Client: The target is a cysteine hydrolase family protein from Listeria: MANHALLVIDIQNDYFSGGRHPLEKPEAALSQSLREIDQALKKNEPVIIIQHIHAINGPFFRLGTLGAANHPLIEAVATKMGTIIYLTKSKRNSFVDTDLATILESRHIQTLTLCGMKSDWCITDTSLAALKKGYQVKVVKAACTSLSEDIHNQAIQNLAAHGVQIC

The starting nanobody, numbered sequentially along its chain, is: QVQLQESGGGLVQPGGSLRLSCIASGRISSIDIYGWFRQVPGKERTFVSGIDADDDKTYYVNSVKGRFTISRDRAKNTVYLQMNSLKPEDTAVYYCAAYEFSSGEFYWGQGTQVTVSS

Backbone model:
């Protein structure tokens, strides 16, 4: 019996138009991430929404700012789910200084699916850490993005080379 | 299944106001969020504002917060976007949207042009 969880990583306002660190095509990644959330809910799989918070002197996602808030549609979807789990992190690797490992272990999770931002940053570091911890790791290419399409594609190729399943 | 019909677009001076309306019909009982998106030619369609169909909680992107107000009239199945203090950057085609969590589907209206220029 395989237990799956969806990690929704860093879909936050500073990555969108008008934010402090806008990405390439973030709305398309958001749309596909919403589809992934819907699929996880239909399967009764846990959905973990991860929010990156920089210190007050960071370049973006600063504590207490609207830029650090999750995208409004992520919040809208989360309020309709009784089992959404929220985590806050301050490092690229979502396991560092968070309850992520404990949450996954307590639910007997064996496979992680990742969506969100950035492909070459938090997606990569969390994926590689999860592999080291013995998880099977899937990344939904269309539900991720970065500063450019080239950076995104290179990150996806790197993940595949390390044994991440690209969906 | 879900039909959305926008109205209220037009030409306005910077600092002016417009009110968009969207009438929803068809199989709307499963709609979870109504909202507005906008699209500038050559760019992807982007979220502007949303309203929860059950409790009327409202959502806004940062660039419009404080200037735009989403509301609805449940009896008329109509969603409104009051746009105040309009800027040239607000020039776009505005689309009414309905989002259904259970299917993961967006339903779209035809779009209404908003042009902000002096």
């Amino acid at each position: 019996m395989a237990n799956h969880a969806l990690l929704v990583i860093d879909i936050q306002n500073d990555y969108f138009s008008g934010g402090r660190h806008p990405l390439e095509k973030p709305e398309a990644a958001l749309s596909q991430s919403l589809r992934e959330i819907d699929q996880a809910l239909k399967k009764n799989e846990p959905v973990i929404i991860i929010q990156h918070i920089h210190a007050i002197n960071g370049p973006f996602f600063r504590l207490g700012t609207l830029g650090a808030a999750n995208h409004p549609l992520i919040e809208a979807v989360a309020t309709k789910m009784g089992t959404i789990i929220y985590l806050t992190k301050s490092k690229r690797n979502s396991f560092v200084d968070t309850d992520l490992a404990t949450i996954l272990e307590s639910r007997h999770i064996q496979t992680l699916t990742l969506c969100g931002m950035k492909s070459d940053w938090c997606i990569t570091d969390t994926s590689l850490a999860a592999l080291k911890k013995g998880y099977q790791v899937k990344v939904v290419k269309a539900a991720c993005t970065s500063l450019s399409e080239d950076i995104h594609n290179q990150a996806i190729q790197n993940l595949a080379a390390h044994g991440v399943q690209i969906c | 299944q879900v039909q959305l019909q926008e109205s209220g677009g037009g030409l306005v001076q910077p600092g002016g106001s417009l009110r968009l309306s969207c009438i929803a019909s068809g199989r709307i009982s499963s709609i979870d969020i109504y909202g507005w998106f906008r699209q500038v030619p050559g760019k992807e369609r982007t979220f502007v504002s949303g309203i929860d169909a059950d409790d009327d909680k409202t959502y806004y992107v940062n660039s419009v917060k404080g200037r735009f107000t989403i509301s609805r009239d449940r009896a008329k199945n109509t969603v409104y976007l009051q746009m105040n203090s309009l800027k040239p950057e607000d020039t776009a085609v505005y689309y009414c949207a309905a989002y259904e969590f259970s299917s993961g589907e967006f339903y779209w209206g035809q779009g209404t042009q908003v042009t902000v220029s002096s």

Consultant: All structures and outcomes here come from predictions, and none reflects a measured affinity.

Client: What does G104Q do? G104, in the binder's CDR3, only grazes target R35 and D38.

Consultant: The mutant scores far below the starting design and has no reliable pose. Glycine may be needed to fit this close to the target helix or to let the loop bend.

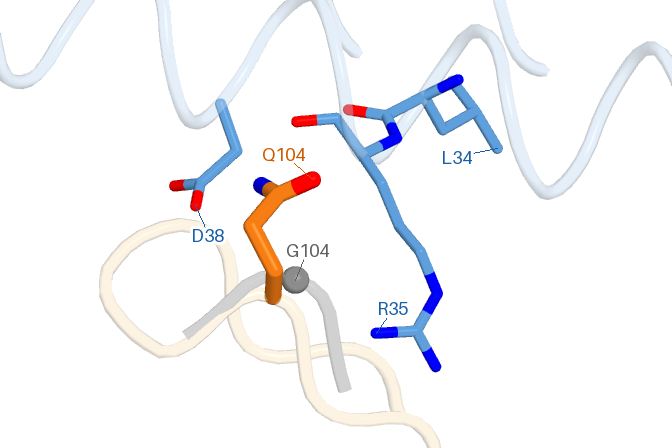
G104Q overlaid on the earlier pose near target L34, R35 and D38, with old side chains gray, new ones orange and target residues blue throughout the close-ups. In every panel, a dashed line is a polar contact in that particular model; some don't hold up in repeat predictions, and the text doesn't count them.

Client: And S102G? This CDR3 serine makes a backbone hydrogen bond with target K42.

Consultant: The predicted effect is large and positive, so this becomes the parent sequence. The hydrogen bond survives without the side chain. Glycine's flexibility may help the loop settle against the helix.

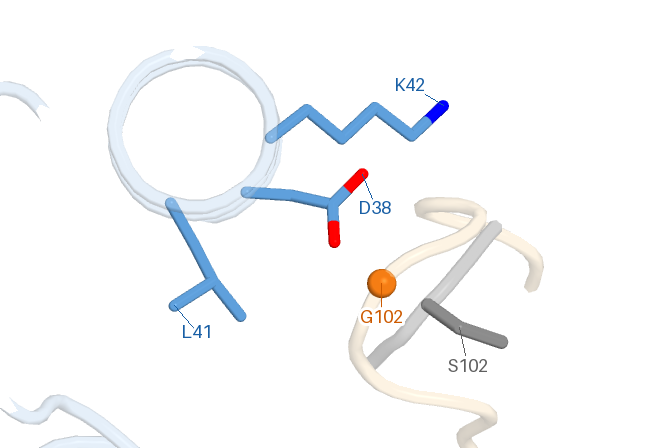
S102G beside target D38, L41 and K42.

Client: In CDR2, Y59 rests on target P72, E75 and A76. What about Y59Q?

Consultant: It underperforms badly in silico, with no trustworthy pose. Glutamine probably cannot replace the broad surface that tyrosine lays against the target.

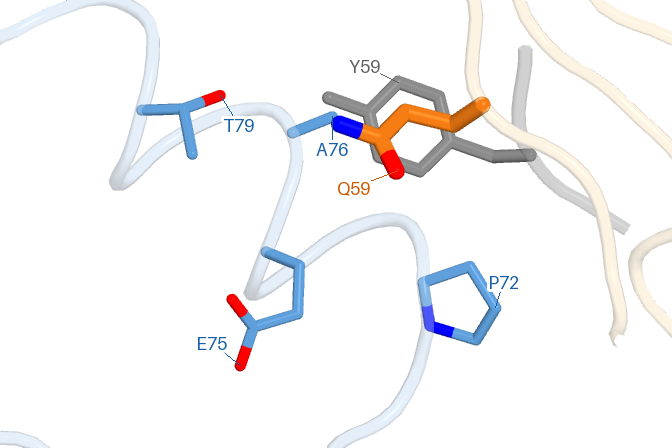
Y59Q with target P72, E75, A76 and T79.

Client: Binder G104 now makes backbone hydrogen bonds with target R35 and D38. How does G104R fare?

Consultant: Far below the parent sequence, and its placement is uncertain. Arginine could in principle pair with D38, but the results for both glutamine and arginine suggest there is no room for a long side chain.

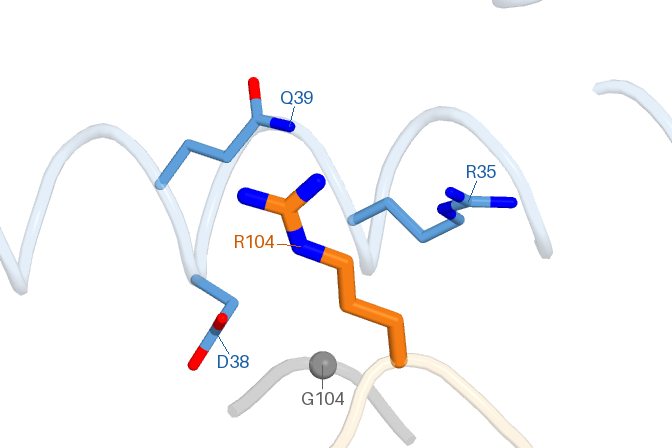
G104R overlaid on the earlier pose near target R35, D38 and Q39.

Client: What about D32N with I33V in CDR1? D32 lies against target K80, and I33 against target A76.

Consultant: The predicted effect is strongly negative. N32 keeps no lasting contact, and V33 only brushes target L73 and A76. Binder F47 gains a backbone hydrogen bond with target E27, while binder F101 leaves target L41. Losing either the charge near K80 or some hydrophobic bulk could be responsible.

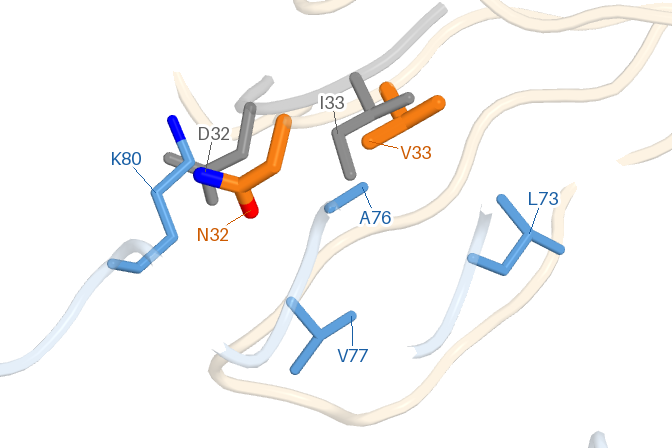
D32N and I33V with target L73, A76, V77 and K80.

Client: F101 in CDR3 covers target D38, L41, V77 and M81. What happens with F101Q?

Consultant: This mutant scores far below the parent sequence. Q101 finds no stable contact and binder G102 loses its bond to target K42, although binder Y99 gains one to the backbone of target L34. A polar amide seems poorly suited to this largely hydrophobic patch.

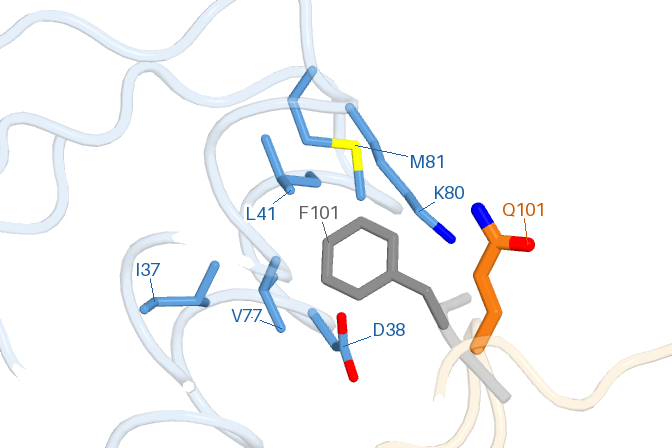
F101Q with target I37, D38, L41, V77, K80 and M81.

Client: And F101L, replacing the same ring on that patch?

Consultant: It outperforms the parent sequence in silico and takes its place. L101 sits against target L41 and K80, and binder I33 adds contacts with target V77 and K80. Leucine preserves the hydrophobic character, and its smaller size may let CDR1 come closer.

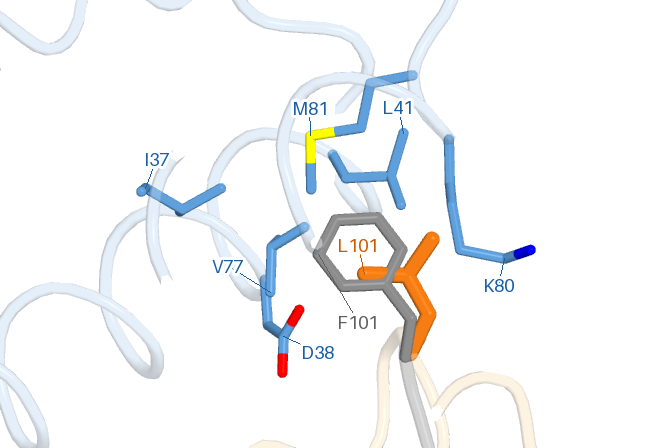
F101L with target I37, D38, L41, V77, K80 and M81.

Client: CDR3 residues E100 and S103 both just skim target D38. What do E100I and S103E do together?

Consultant: Their predicted effect is positive, and both carry forward. I100 still hardly meets D38, while E103 makes a backbone hydrogen bond with it. That bond, or moving a negative charge along the loop, may help, but neither replacement can be credited alone.

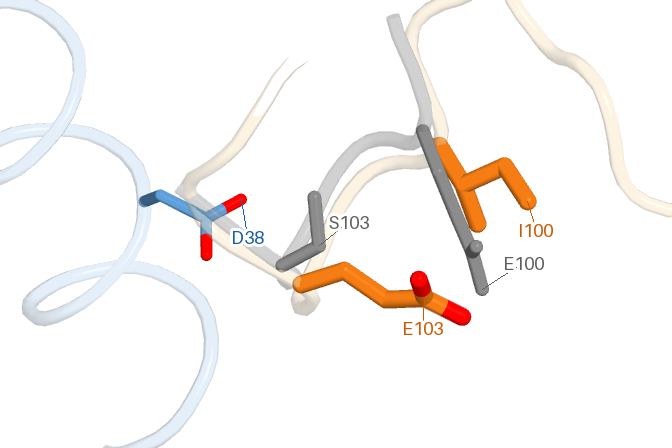
E100I and S103E beside target D38.

Client: Binder I33 now touches target A76, V77 and K80. What about I33L?

Consultant: It scores about level with the parent sequence, which stays in place. L33 keeps only A76, so a hydrophobic residue of the same size seems tolerable even with less contact.

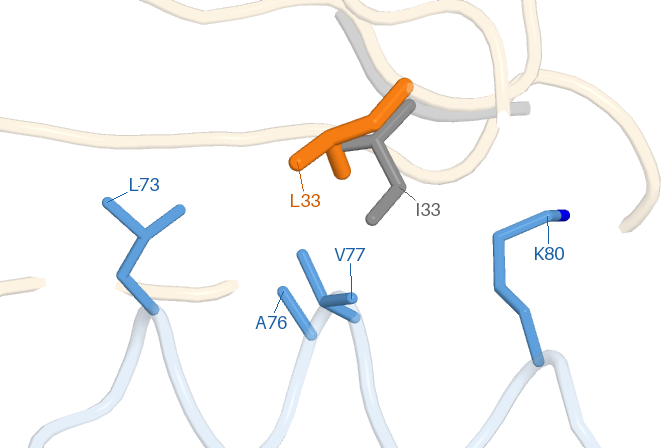
I33L with target L73, A76, V77 and K80.

Client: How about Y99F with E103A in CDR3? Y99 hydrogen-bonds to target D38 and leans on target V77, while E103 has its backbone bond with D38.

Consultant: The mutant scores above the parent sequence and succeeds it. F99 only grazes target L73, and A103 only grazes D38. Binder L101 gains target V77, and binder F106 shifts from L73 to target R35 and D38. Hydrogen bonds from binder E44 to target E27 and from binder G102 to target K42 disappear. Repacking, or removing a charge near the acidic D38, may outweigh those losses, though the contacts do not settle it.

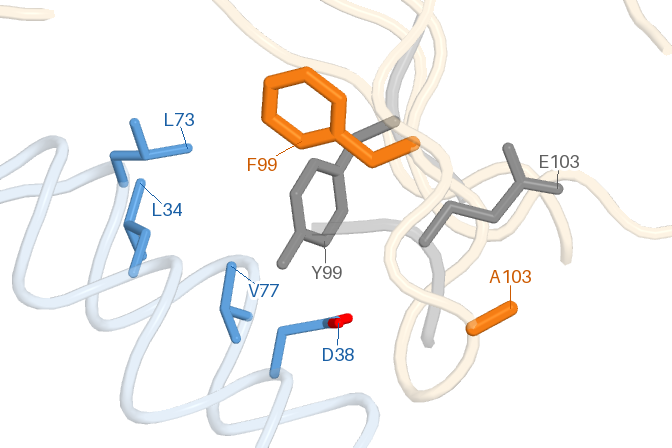
Y99F and E103A with target L34, D38, L73 and V77.

Client: What of Y59K with L101G? Binder Y59 lies on target E75 and A76 and hydrogen-bonds to T79, while binder L101 contacts target V77 and K80.

Consultant: The pair underperforms in silico, and the binder adopts a different pose. K59 forms a salt bridge with E75 and touches target A78 and T79, while G101 barely reaches target R35 and D38. The new charge pairing apparently cannot make up for the lost ring and leucine.

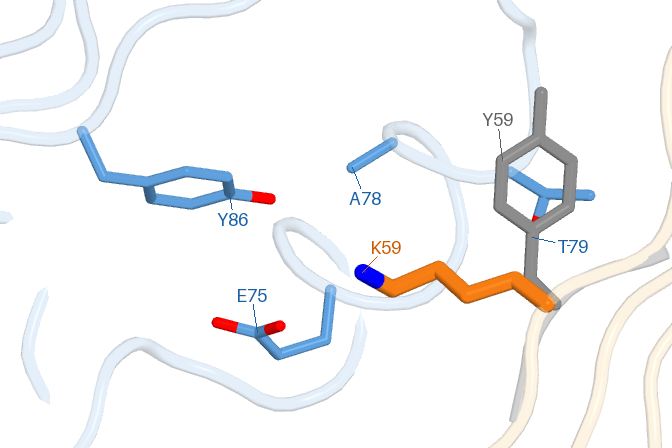
Y59K with target E75, A78, T79 and Y86, the old binder overlaid on the new pose.

Client: And Y59E with G102R? Binder Y59 has those same contacts, and binder G102 makes a backbone hydrogen bond with target D38.

Consultant: The predicted effect is heavily negative, and no dependable pose emerges. Glutamate could be repelled by target E75, and arginine could crowd the loop, but their effects cannot be separated.

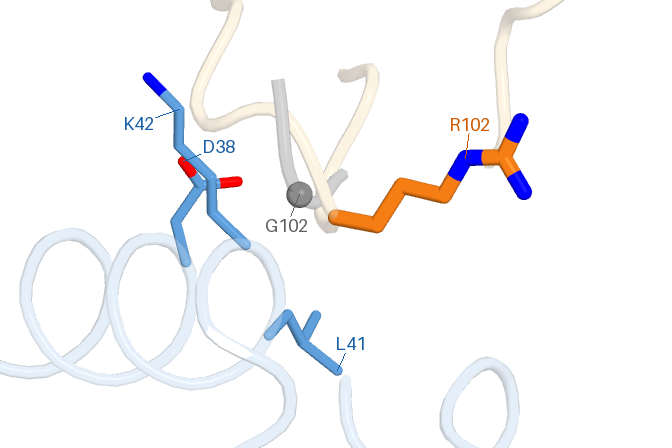
G102R overlaid on the earlier pose near target D38, L41 and K42.

Client: What does I33M do at the binder position touching target A76, V77 and K80?

Consultant: It scores far below the parent sequence. M33 contacts target L73 and A76, and binder F106 gains target S31 and L73. Meanwhile binder F37, T46 and D52 lose their packing against target L73, E27 and K80, respectively. Since leucine is tolerated, methionine's longer, unbranched shape may be what unsettles the interface.

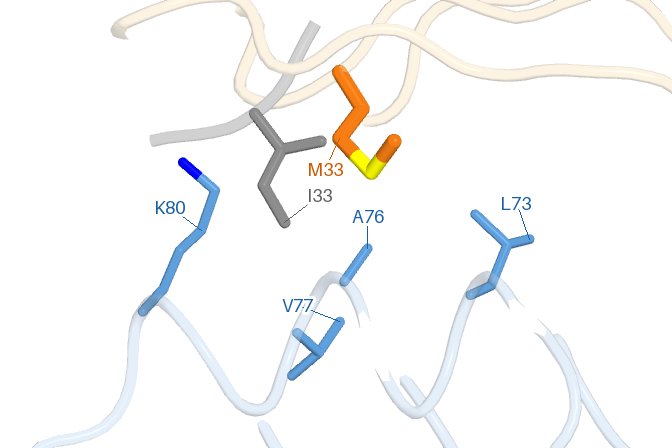
I33M with target L73, A76, V77 and K80.

Client: In CDR2, D52 packs against target K80 and forms a salt bridge with it, and Y59 bonds to target T79. What about D52E with Y59F?

Consultant: Conservative as both are, the mutant underperforms severely in silico and cannot be placed with confidence. The longer acid may misalign the salt bridge, or the missing hydroxyl may cost the T79 bond.

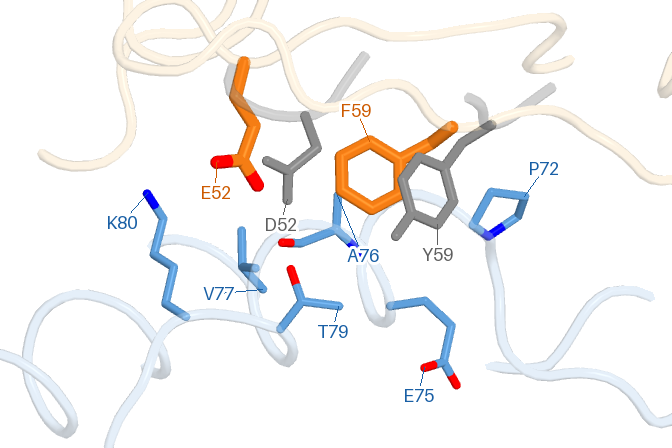
D52E and Y59F with target P72, E75, A76, V77, T79 and K80.

Client: And I33Y with D52Y? Both original binder residues touch target K80, and I33 also meets A76 and V77.

Consultant: That scores far below the parent sequence, without a convincing pose. Two large rings may overcrowd this area, and D52Y also removes an acidic partner for K80.

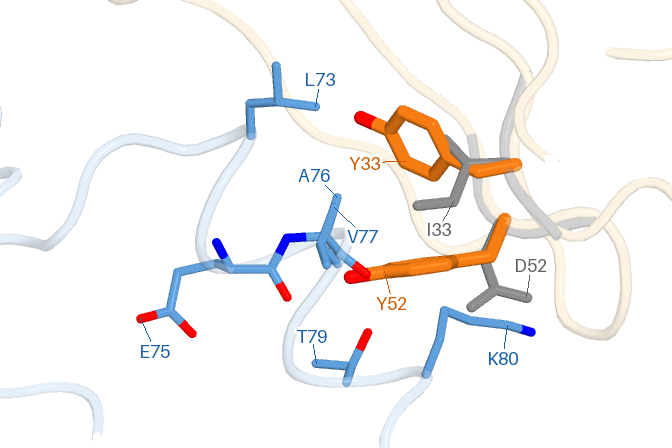
I33Y and D52Y overlaid on the earlier pose near target L73, E75, A76, V77, T79 and K80.

Client: What happens with L101F and G102L? Binder L101 sits on target V77 and K80, and binder G102 bonds to target D38 through the backbone.

Consultant: The predicted effect is large and negative. F101 contacts D38, V77 and K80, but L102 only brushes D38 and target K42. Binder F106 gains target S31 and L73, while binder D32 loses K80 and binder I33 loses target A76 and V77. The added bulk in CDR3 may push CDR1 away.

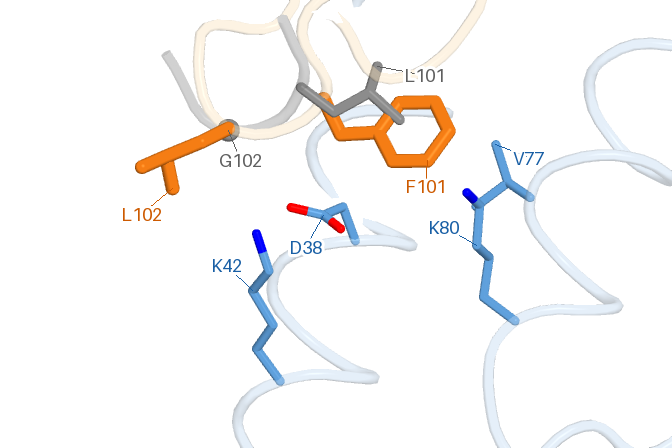
L101F and G102L with target D38, K42, V77 and K80, the old binder overlaid on the new pose.

Client: How does D52N fare alone, given binder D52's salt bridge with target K80?

Consultant: It underperforms in silico. N52 hydrogen-bonds to target T79 instead, and binder E44 regains its bond to the backbone of target E27. Asparagine is close to aspartate in size, so the missing charge is the likely cause.

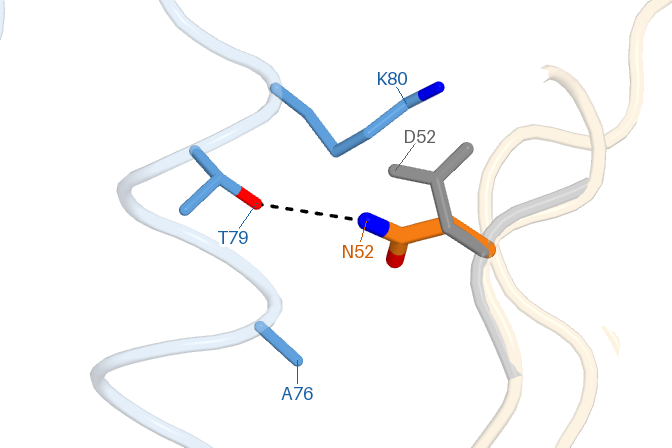
D52N with target A76, T79 and K80.

Client: And I33R with D52S, replacing the binder's isoleucine on target A76, V77 and K80 and its aspartate paired with K80?

Consultant: The mutant scores far below the parent sequence, with no credible pose. Adding a positive charge near K80 while removing a negative one probably makes for a poor match.

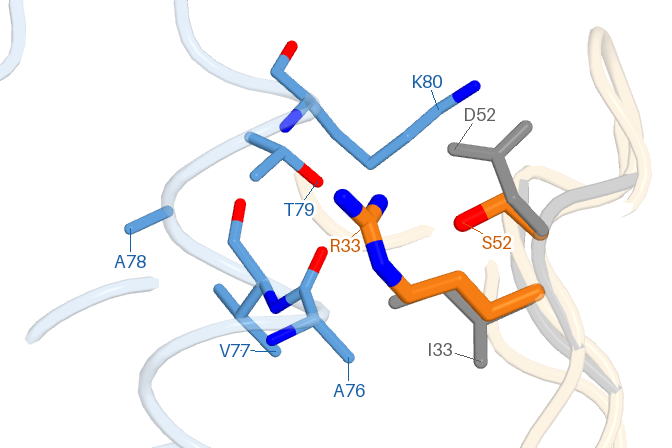
I33R and D52S overlaid on the earlier pose near target A76, V77, A78, T79 and K80.

Client: Which design is best overall?

Consultant: The one carrying Y99F, E100I, F101L, S102G and S103A, all in CDR3. It scores far above the starting design and has a confidently predicted interface: QVQLQESGGGLVQPGGSLRLSCIASGRISSIDIYGWFRQVPGKERTFVSGIDADDDKTYYVNSVKGRFTISRDRAKNTVYLQMNSLKPEDTAVYYCAAFILGAGEFYWGQGTQVTVSS

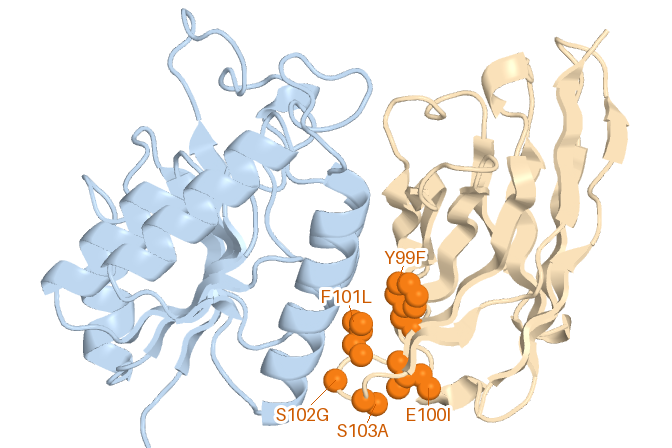
The whole final complex, with the target pale blue, the binder pale orange and side chains that differ from the start as orange spheres.

Client: What does this target want from a binder?

Consultant: The predictions favor acids around target K80, where binder D52 and D54 form salt bridges and D32 packs alongside. They favor medium-sized, branched hydrophobic residues against target A76, V77 and the stem of K80: isoleucine or leucine at binder position 33, and leucine at 101. Tyrosine is preferred at binder position 59, covering target E75 and A76 and bonding to T79.

Glycines at binder positions 102 and 104 make backbone bonds with target D38, while binder F106 rests on target R35 and D38. The framework adds contacts that no replacement tests directly: F37 and F47 around target H71 to L73, E44 and T46 around target E27, and N62 on target L66.

The predictions argue against long side chains at binder positions 102 and 104, methionine at 33, glutamine at 59 or 101, and removing negative charge near target K80.